The starting design is an 86-residue helical minibinder, set against a putative spermidine/putrescine transport system ATP-binding protein from Alphaproteobacteria.

Target sequence: MTEVHLRGVGKDFGAFTAISRIDLDIKSGELVALLGPSGCGKTTTLRMIAGLEVPTSGQILFDGEDVSEVPVQDRNVGMVFQRYALFPHMTVEKNVTFGLKVRGTPAEEIKERLEDILDVVQLQPFRHRFPAQLSGGQMQRVAIARTLITKPSVLMMDEPLANLDTKLRGEMRRFIRDLQQRLGITTIFVTHDQIEAMELADRVAVIFNGNLAQYDRPDVLYQRPSSIEVADFMGADNIFPADISSAGVIDSRFGKLTFDPATAPAQDGEGHFLLRSEAIDLLLTAEGAETNLIQGVVRNREFFGASVNYAVECAGETINVSEQSRRLVEVGETVWLRIQPNHIWVIQEGSRA

Starting binder: MSEEDIKLLKELLRLQKELMDEAKEKNPDAYELMLELRIFEFGGNAQAGQVMSKELSKDDYGLDKELIKRLGKAAKKVEKRIREHQ

Here is the predicted structure of the unmutated complex.
Amino acid sequence: MTEVHLRGVGKDFGAFTAISRIDLDIKSGELVALLGPSGCGKTTTLRMIAGLEVPTSGQILFDGEDVSEVPVQDRNVGMVFQRYALFPHMTVEKNVTFGLKVRGTPAEEIKERLEDILDVVQLQPFRHRFPAQLSGGQMQRVAIARTLITKPSVLMMDEPLANLDTKLRGEMRRFIRDLQQRLGITTIFVTHDQIEAMELADRVAVIFNGNLAQYDRPDVLYQRPSSIEVADFMGADNIFPADISSAGVIDSRFGKLTFDPATAPAQDGEGHFLLRSEAIDLLLTAEGAETNLIQGVVRNREFFGASVNYAVECAGETINVSEQSRRLVEVGETVWLRIQPNHIWVIQEGSRA
Amino acid sequence: MSEEDIKLLKELLRLQKELMDEAKEKNPDAYELMLELRIFEFGGNAQAGQVMSKELSKDDYGLDKELIKRLGKAAKKVEKRIREHQ
């Protein structure tokens, strides 16, 4: 499938700069999520890749060919939008085959491709139904099948799950990932939901205010956010200011903590550190603890079945801790939080080596 | 290809563009449907124009019904000329 490269891409709408500068490399057969808040530039970026908007600066390359000024109809891209409209007077199979019928594709070929795509999207039992007889998830599968039956080289989805309820979103995320992996189609997926991006994508491009903030695998983005803004956007609970040493020492309100010096900034200075709530050991005694130990008092407990979350007050701040529900620690108990040095991530914006 | 054939094809293309531009301004759902169907990859295709005019006229997609009708007529004229040259 097609590889897609953005080289120094920018976009202005009059005096308004929607995209300042974006560099992205999307590998053949990769699923990349464009993630960010409303108005951040993710939809504009998708539209420039598709050929619906022309970059003001920079280049867009498909397999090394500059397509920056090639219109959408000549890029062989498939689009699925948030408000997937179907022809209400056509059955599923007629909706799905419409594009091939319009092309004048021979009826025998249409029949063959229809059978294949209905199996792929699991719609064979529903082929004679009308859109009004379908769930939202089934309607979304029809829209996806309608696009894919034309065999695009790149698939582009603009918040396609936004109109689905929570249960259907989960089901559709697994469906889209399985589908993309089976077909190996290069896919670009726009979303504002970090859970969708992390579950679906091979890599996630986080975009803030028209700029690429971070572009990494989901696990790297979650564990090693490049900035406080990215960490906050990804839902980090425990971010604290501190003086950070290039030798791997944190001087914080919780005392001195050690972290992996291989991840330390190039020079000493003010910064922040991140503690993942699931990576903190909650201990009932301080005995045997050799490193990074913070004493606190449990102020709140939330039971989620397989896990339990604690809010632990430490030196006037709250540290959130999550552990398996093999025990329940009572509110009011004194506890010790043990943090392995390699479970601390340090953010010192502009100083990262 | 005759000058008349070129003129008919240009008129078909002009109406297709006009429909897309109207949808883009006035009806985002119709615009997105046309993009999802990849309608404009078939620009100048008389069969595509006729099928689109017929199907879009059957229901209220929020598009200018007179423009859809003109699209169908232009597509029919082009299709007739193609058959006359085959």

All structures and outcomes here come from computed predictions, not from measurements of binding.

The binder's second helix makes most of the contact. Its L33 and L37 lie against target F87, its L35 meets target L52 and F81, and its D29 and E36 form salt bridges with target R83 and R146, respectively. The following loop reaches target Q73, V102 and R103, while helix 3 covers target H89, F98 and V102. Each variant mutates the current lead, which at first is this design.

L33→E and E36→D alter helix 2 together. L33 rests on target A85 and F87, while E36 pairs with target R146 and hydrogen-bonds to the F81 backbone. The calculation disfavors the variant and finds no reliable placement for it. A charge on a nonpolar patch could be responsible, as could the shorter reach of aspartate.

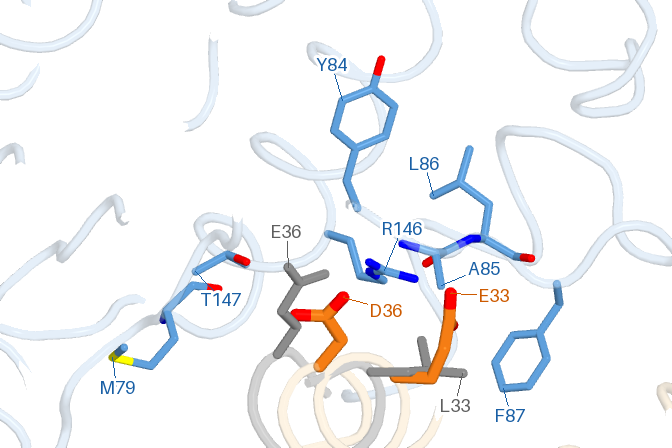
L33→E and E36→D overlaid on the lead's pose near target A85, F87 and R146, with old side chains gray, new ones orange and target residues blue. Throughout, dashed lines are the polar contacts of just the one model drawn; the text counts only contacts that most of the models share.

D29→Q replaces the helix 2 acid that pairs with target R83. The modelled interaction is about as strong as before, and the lead stays. Glutamine only grazes target R83 and A85, which suggests that this salt bridge contributes little.

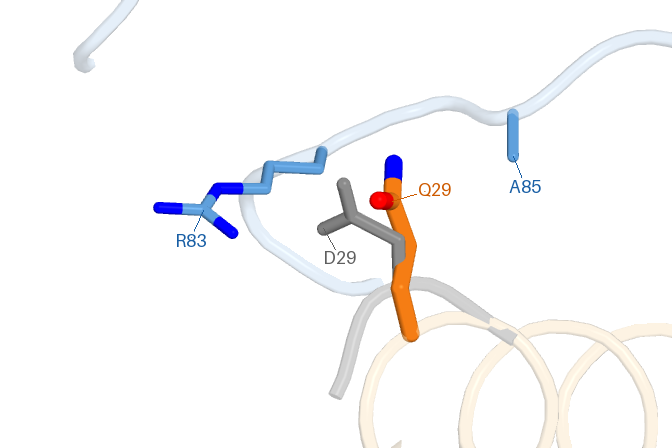
D29→Q beside target R83 and A85.

L37→D and F42→D put acids in helix 2 and the next loop. L37 touches target F87, F98 and R146, and F42 touches target V102 and R103. By the model, this variant is less likely to bind. No dependable pose emerges. Despite the nearby arginines, aspartate is probably a poor substitute for hydrophobic cover, though either mutation could be the cause.

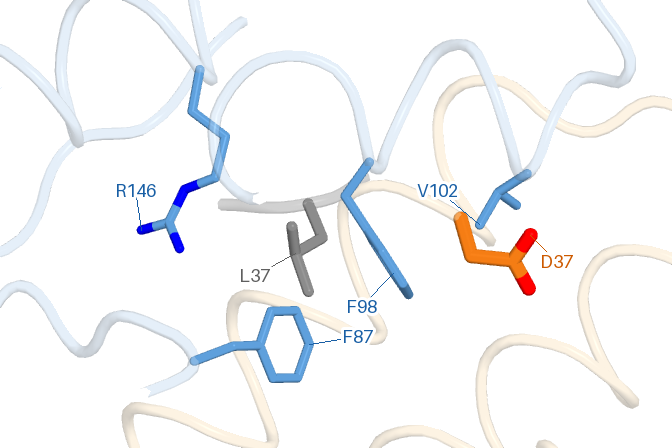
L37→D overlaid on the lead's pose, among target F87, F98, V102 and R146.

F42→M changes the same loop contact with target V102 and R103, alongside L56→M at a helix 3 position with no persistent target contact. The calculation has no real preference, so neither is kept. M42 still lies against target R103, M56 stays unengaged, and binder D59 gains a hydrogen bond to target H89. Position 42 appears not to need an aromatic ring.

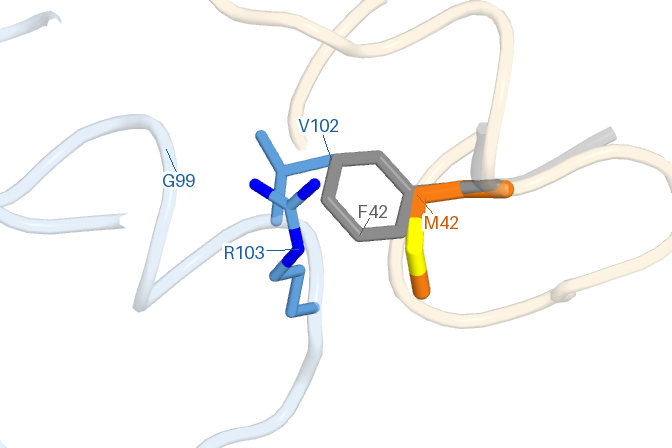
F42→M near target G99, V102 and R103.

L35→S shortens the helix 2 side chain on target L52 and F81, and K58→E reverses the helix 3 charge beside target H89. The modelled interaction gets weaker. The binder's position becomes uncertain, leaving no new contacts to interpret. Lost hydrophobic packing is a plausible cause, but it cannot be separated from the charge reversal.

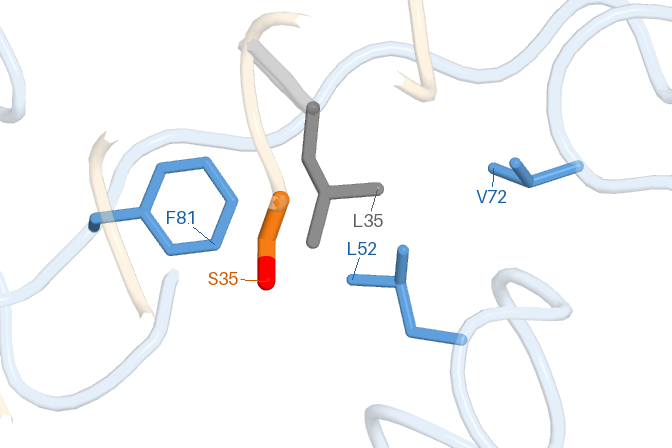
L35→S with target L52, V72 and F81.

L33→Q, on its own, replaces the leucine on target A85 and F87 with a neutral amide. The variant is disfavored, and the model cannot place it with confidence. This patch seems to resist a polar side chain even without a charge, probably because burying an amide strips away water without supplying new hydrogen bonds.

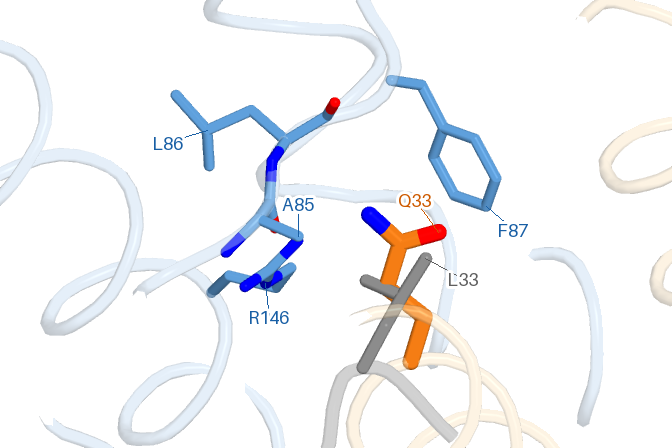
L33→Q overlaid on the lead's pose, near target A85, L86 and F87.

E32→M and E36→I make two helix 2 acids nonpolar. Both touch target F81, and E36 also bonds to its backbone and to target R146. Predicted binding is essentially unchanged, and the starting design remains the lead. In a shifted pose, both new residues contact target F81 and I36 leans on target R146. Binder P28, L33 and I39 gain contacts with target R83, L86 and V72, respectively, which may offset the lost polar bonds.

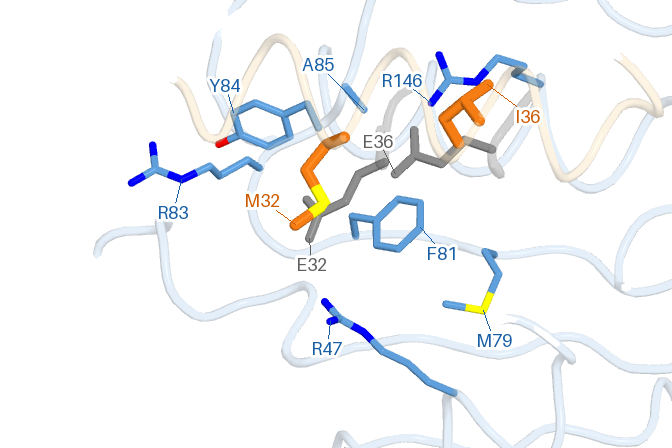
E32→M and E36→I around target F81, R83 and R146.

E41→S trims a loop residue that touches target Q73 and forms a salt bridge with target R103. The modelled interaction gets much stronger, and this variant becomes the current lead. Serine itself only brushes target Q73 and V102, but the binder repositions. Its E32 gains a hydrogen bond to the target Q82 backbone, and its P28 and D29 settle against target R83 and A85. Binder E36 and R38 lose their hydrogen bonds to the target backbone. The likely reading is that glutamate, despite its salt bridge, holds the binder in a less favorable position.

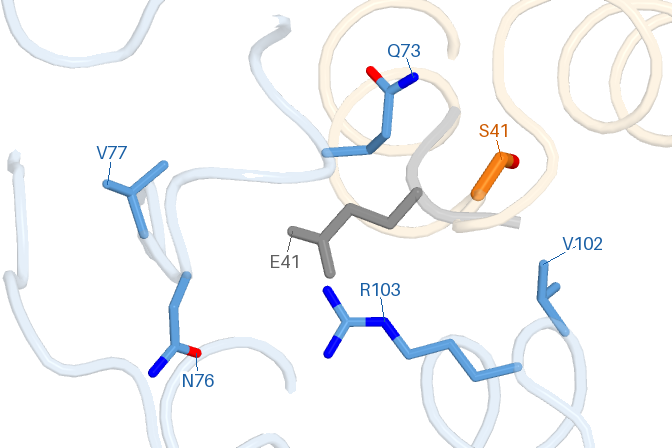
E41→S near target Q73, V102 and R103.

F42→P and D59→V change two loops. In the current lead, F42 lies on target R103 and D59 just reaches target P88. The calculation favors the pair, and both carry forward. Proline keeps the contact with target R103, and valine fits against target P88 and H89, although binder Q47 loses its packing on target V102. A stiffer loop at 42, better nonpolar contact at 59, or both may explain the gain.

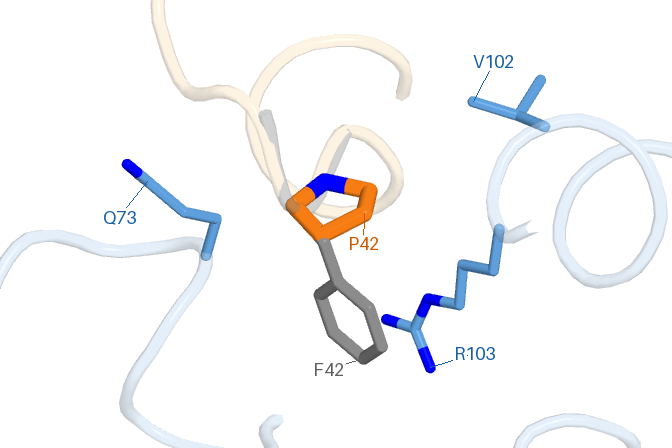
F42→P beside target Q73, V102 and R103.

R38→W and G44→Q enlarge two lightly engaged residues. R38, in helix 2, skims target L52, V72 and Q73, and the loop residue G44 skims target Q73. The model rates the variant less likely to bind, so it is set aside. Tryptophan presses against target L52 and V72, binder I39 reaches target M79, and Q44 has no lasting contact. The added packing does not explain the decline.

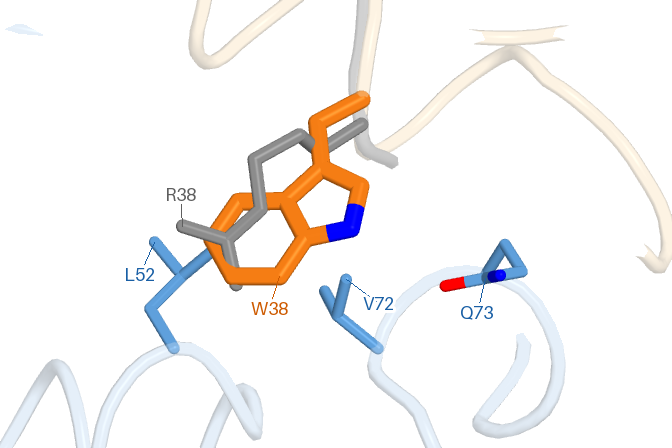
R38→W with target L52, V72 and Q73.

F40→Q and S41→A sit where helix 2 ends. F40 contacts target F98, G99, R146 and T150, with its backbone bonded to target R103, while S41 grazes target Q73 and V102. The modelled interaction holds about level, and the lead is unchanged. Q40 touches target G99 and hydrogen-bonds to target R103, and alanine remains as peripheral as serine. The serine hydroxyl therefore looks dispensable.

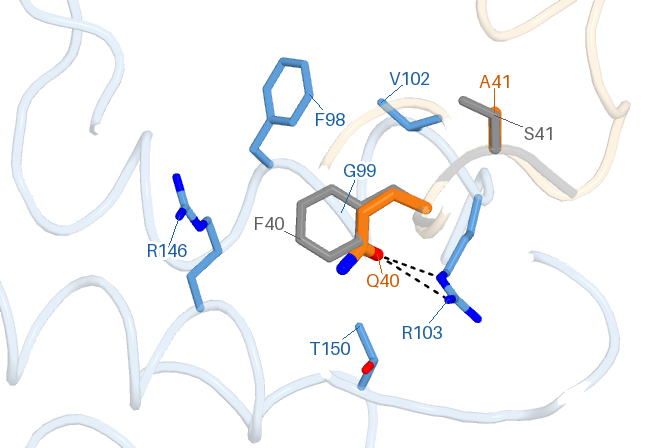
F40→Q and S41→A among target F98, G99, V102 and R103.

F40→N alone puts a shorter amide in place of the ring on target F98, G99, R146 and T150. The calculation is indifferent, and the lead keeps phenylalanine. Like glutamine, asparagine contacts target G99 and hydrogen-bonds to target R103. Keeping a bond to that arginine may matter more than the ring's broad packing.

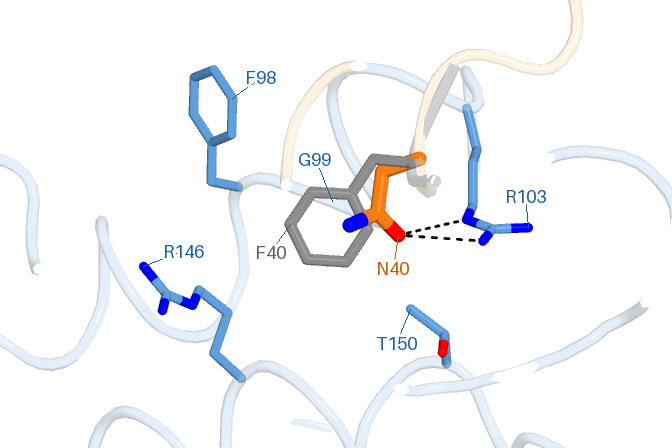
F40→N near target F98, G99, R103 and R146.

L33→V and F40→T introduce beta-branched residues into helix 2. L33 now spans target A85, L86 and F87, and F40 has its contacts around target F98 and R103. Predicted binding weakens, and neither mutation is retained. V33 no longer reaches target L86, and T40 touches only target G99, with no bond to R103. Binder E32 also loses hydrogen bonds to the target backbone at Q82 and Y84. Either shorter side chain could unsettle the fit, and both are poorer helix formers.

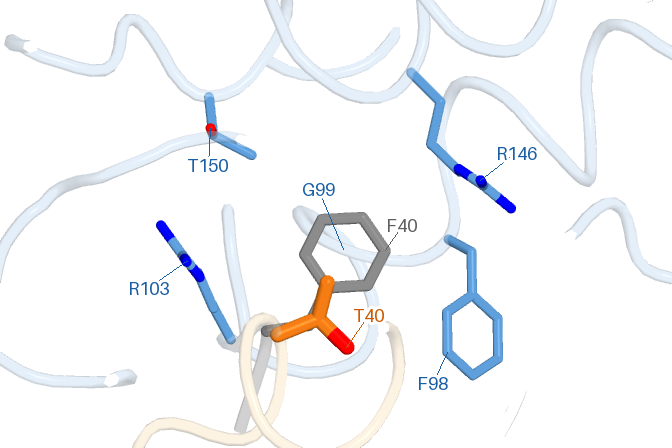
F40→T near target F98, G99, R103 and T150.

P28→E and E32→L lie early in helix 2. P28 touches target R83, while E32 rests on target F81 and R83 and now hydrogen-bonds to the target backbone from Q82 through A85. The calculation strongly disfavors this variant. Both replacements keep the packing contacts, but leucine cannot make those hydrogen bonds. Their loss is the likeliest cause, although P28→E may contribute. This would also fit the tolerance of E32→M earlier, in a design that lacked these bonds.

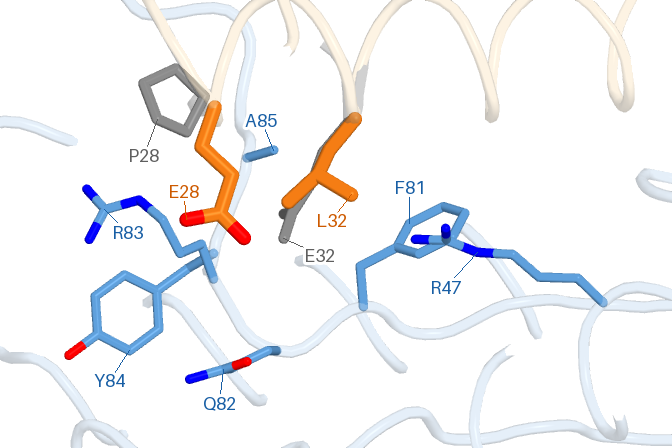
P28→E and E32→L beside target F81, Q82, R83, Y84 and A85.

L37→I reshapes the helix 2 residue on target F87 and F98, and N45→P changes a residue at the start of helix 3 with no stable target contact. The variant is more likely to bind, by the model, and takes the lead. Isoleucine keeps both aromatic partners, and proline lightly touches target Q73. Binder L35 and I39 gain contacts with target L52 and M79, though binder K24 approaches the like-charged target R47. Adjusted packing or a more rigid helix start could account for the gain.

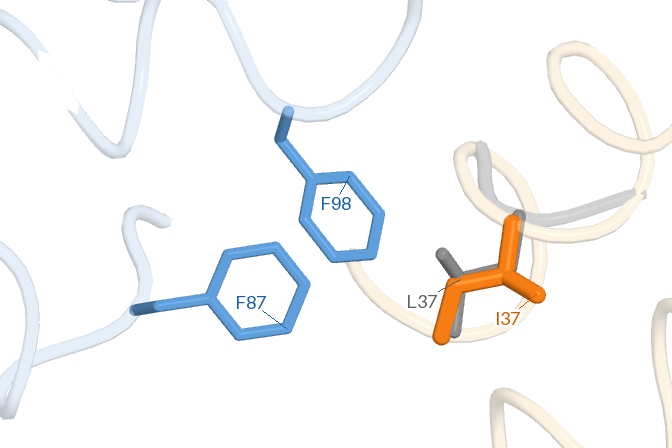
L37→I against target F87 and F98.

The best design overall carries L37→I, E41→S, F42→P, N45→P and D59→V. The calculation favors it far above the start and predicts its interface with confidence.

Final binder: MSEEDIKLLKELLRLQKELMDEAKEKNPDAYELMLEIRIFSPGGPAQAGQVMSKELSKVDYGLDKELIKRLGKAAKKVEKRIREHQ

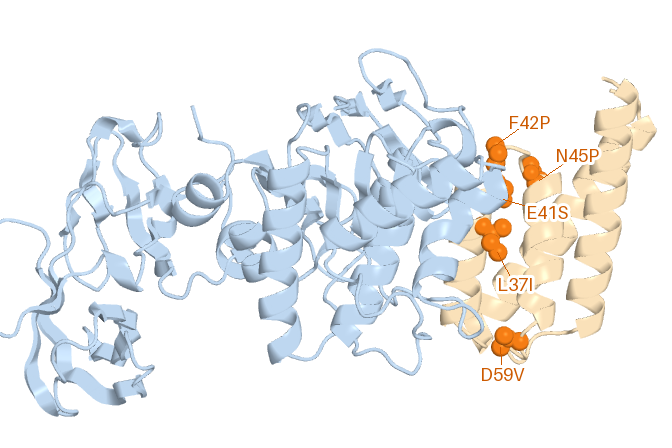
The whole final complex, with the target pale blue, the binder pale orange and side chains that differ from the start as orange spheres.

The predictions favor a binder helix with a hydrophobic face over target F81, F87 and F98. That means leucine at binder position 33, leucine or isoleucine at 37, and nonpolar support from 35 and 39. In the final pose, the main polar anchor appears to be binder E32, bonded to the target backbone from Q82 to A85. Binder position 40 accepts phenylalanine or an amide, each keeping a hydrogen bond to target R103. The clearest single preference is for a small neutral residue in place of glutamate at binder position 41. Prolines at 42 and 45 and valine at 59 are favored too, though only as parts of paired changes.

The calculations argue against a polar residue at binder position 33. With less certainty, because the mutations come in pairs, they also disfavor acids at 37 and 42, serine at 35, valine at 33 with threonine at 40, tryptophan at 38 with glutamine at 44, and removing E32 once it is anchored. Salt bridges to the target's arginines need not be preserved for their own sake, since the overall seating of the helix seems to count for more in predicted binding.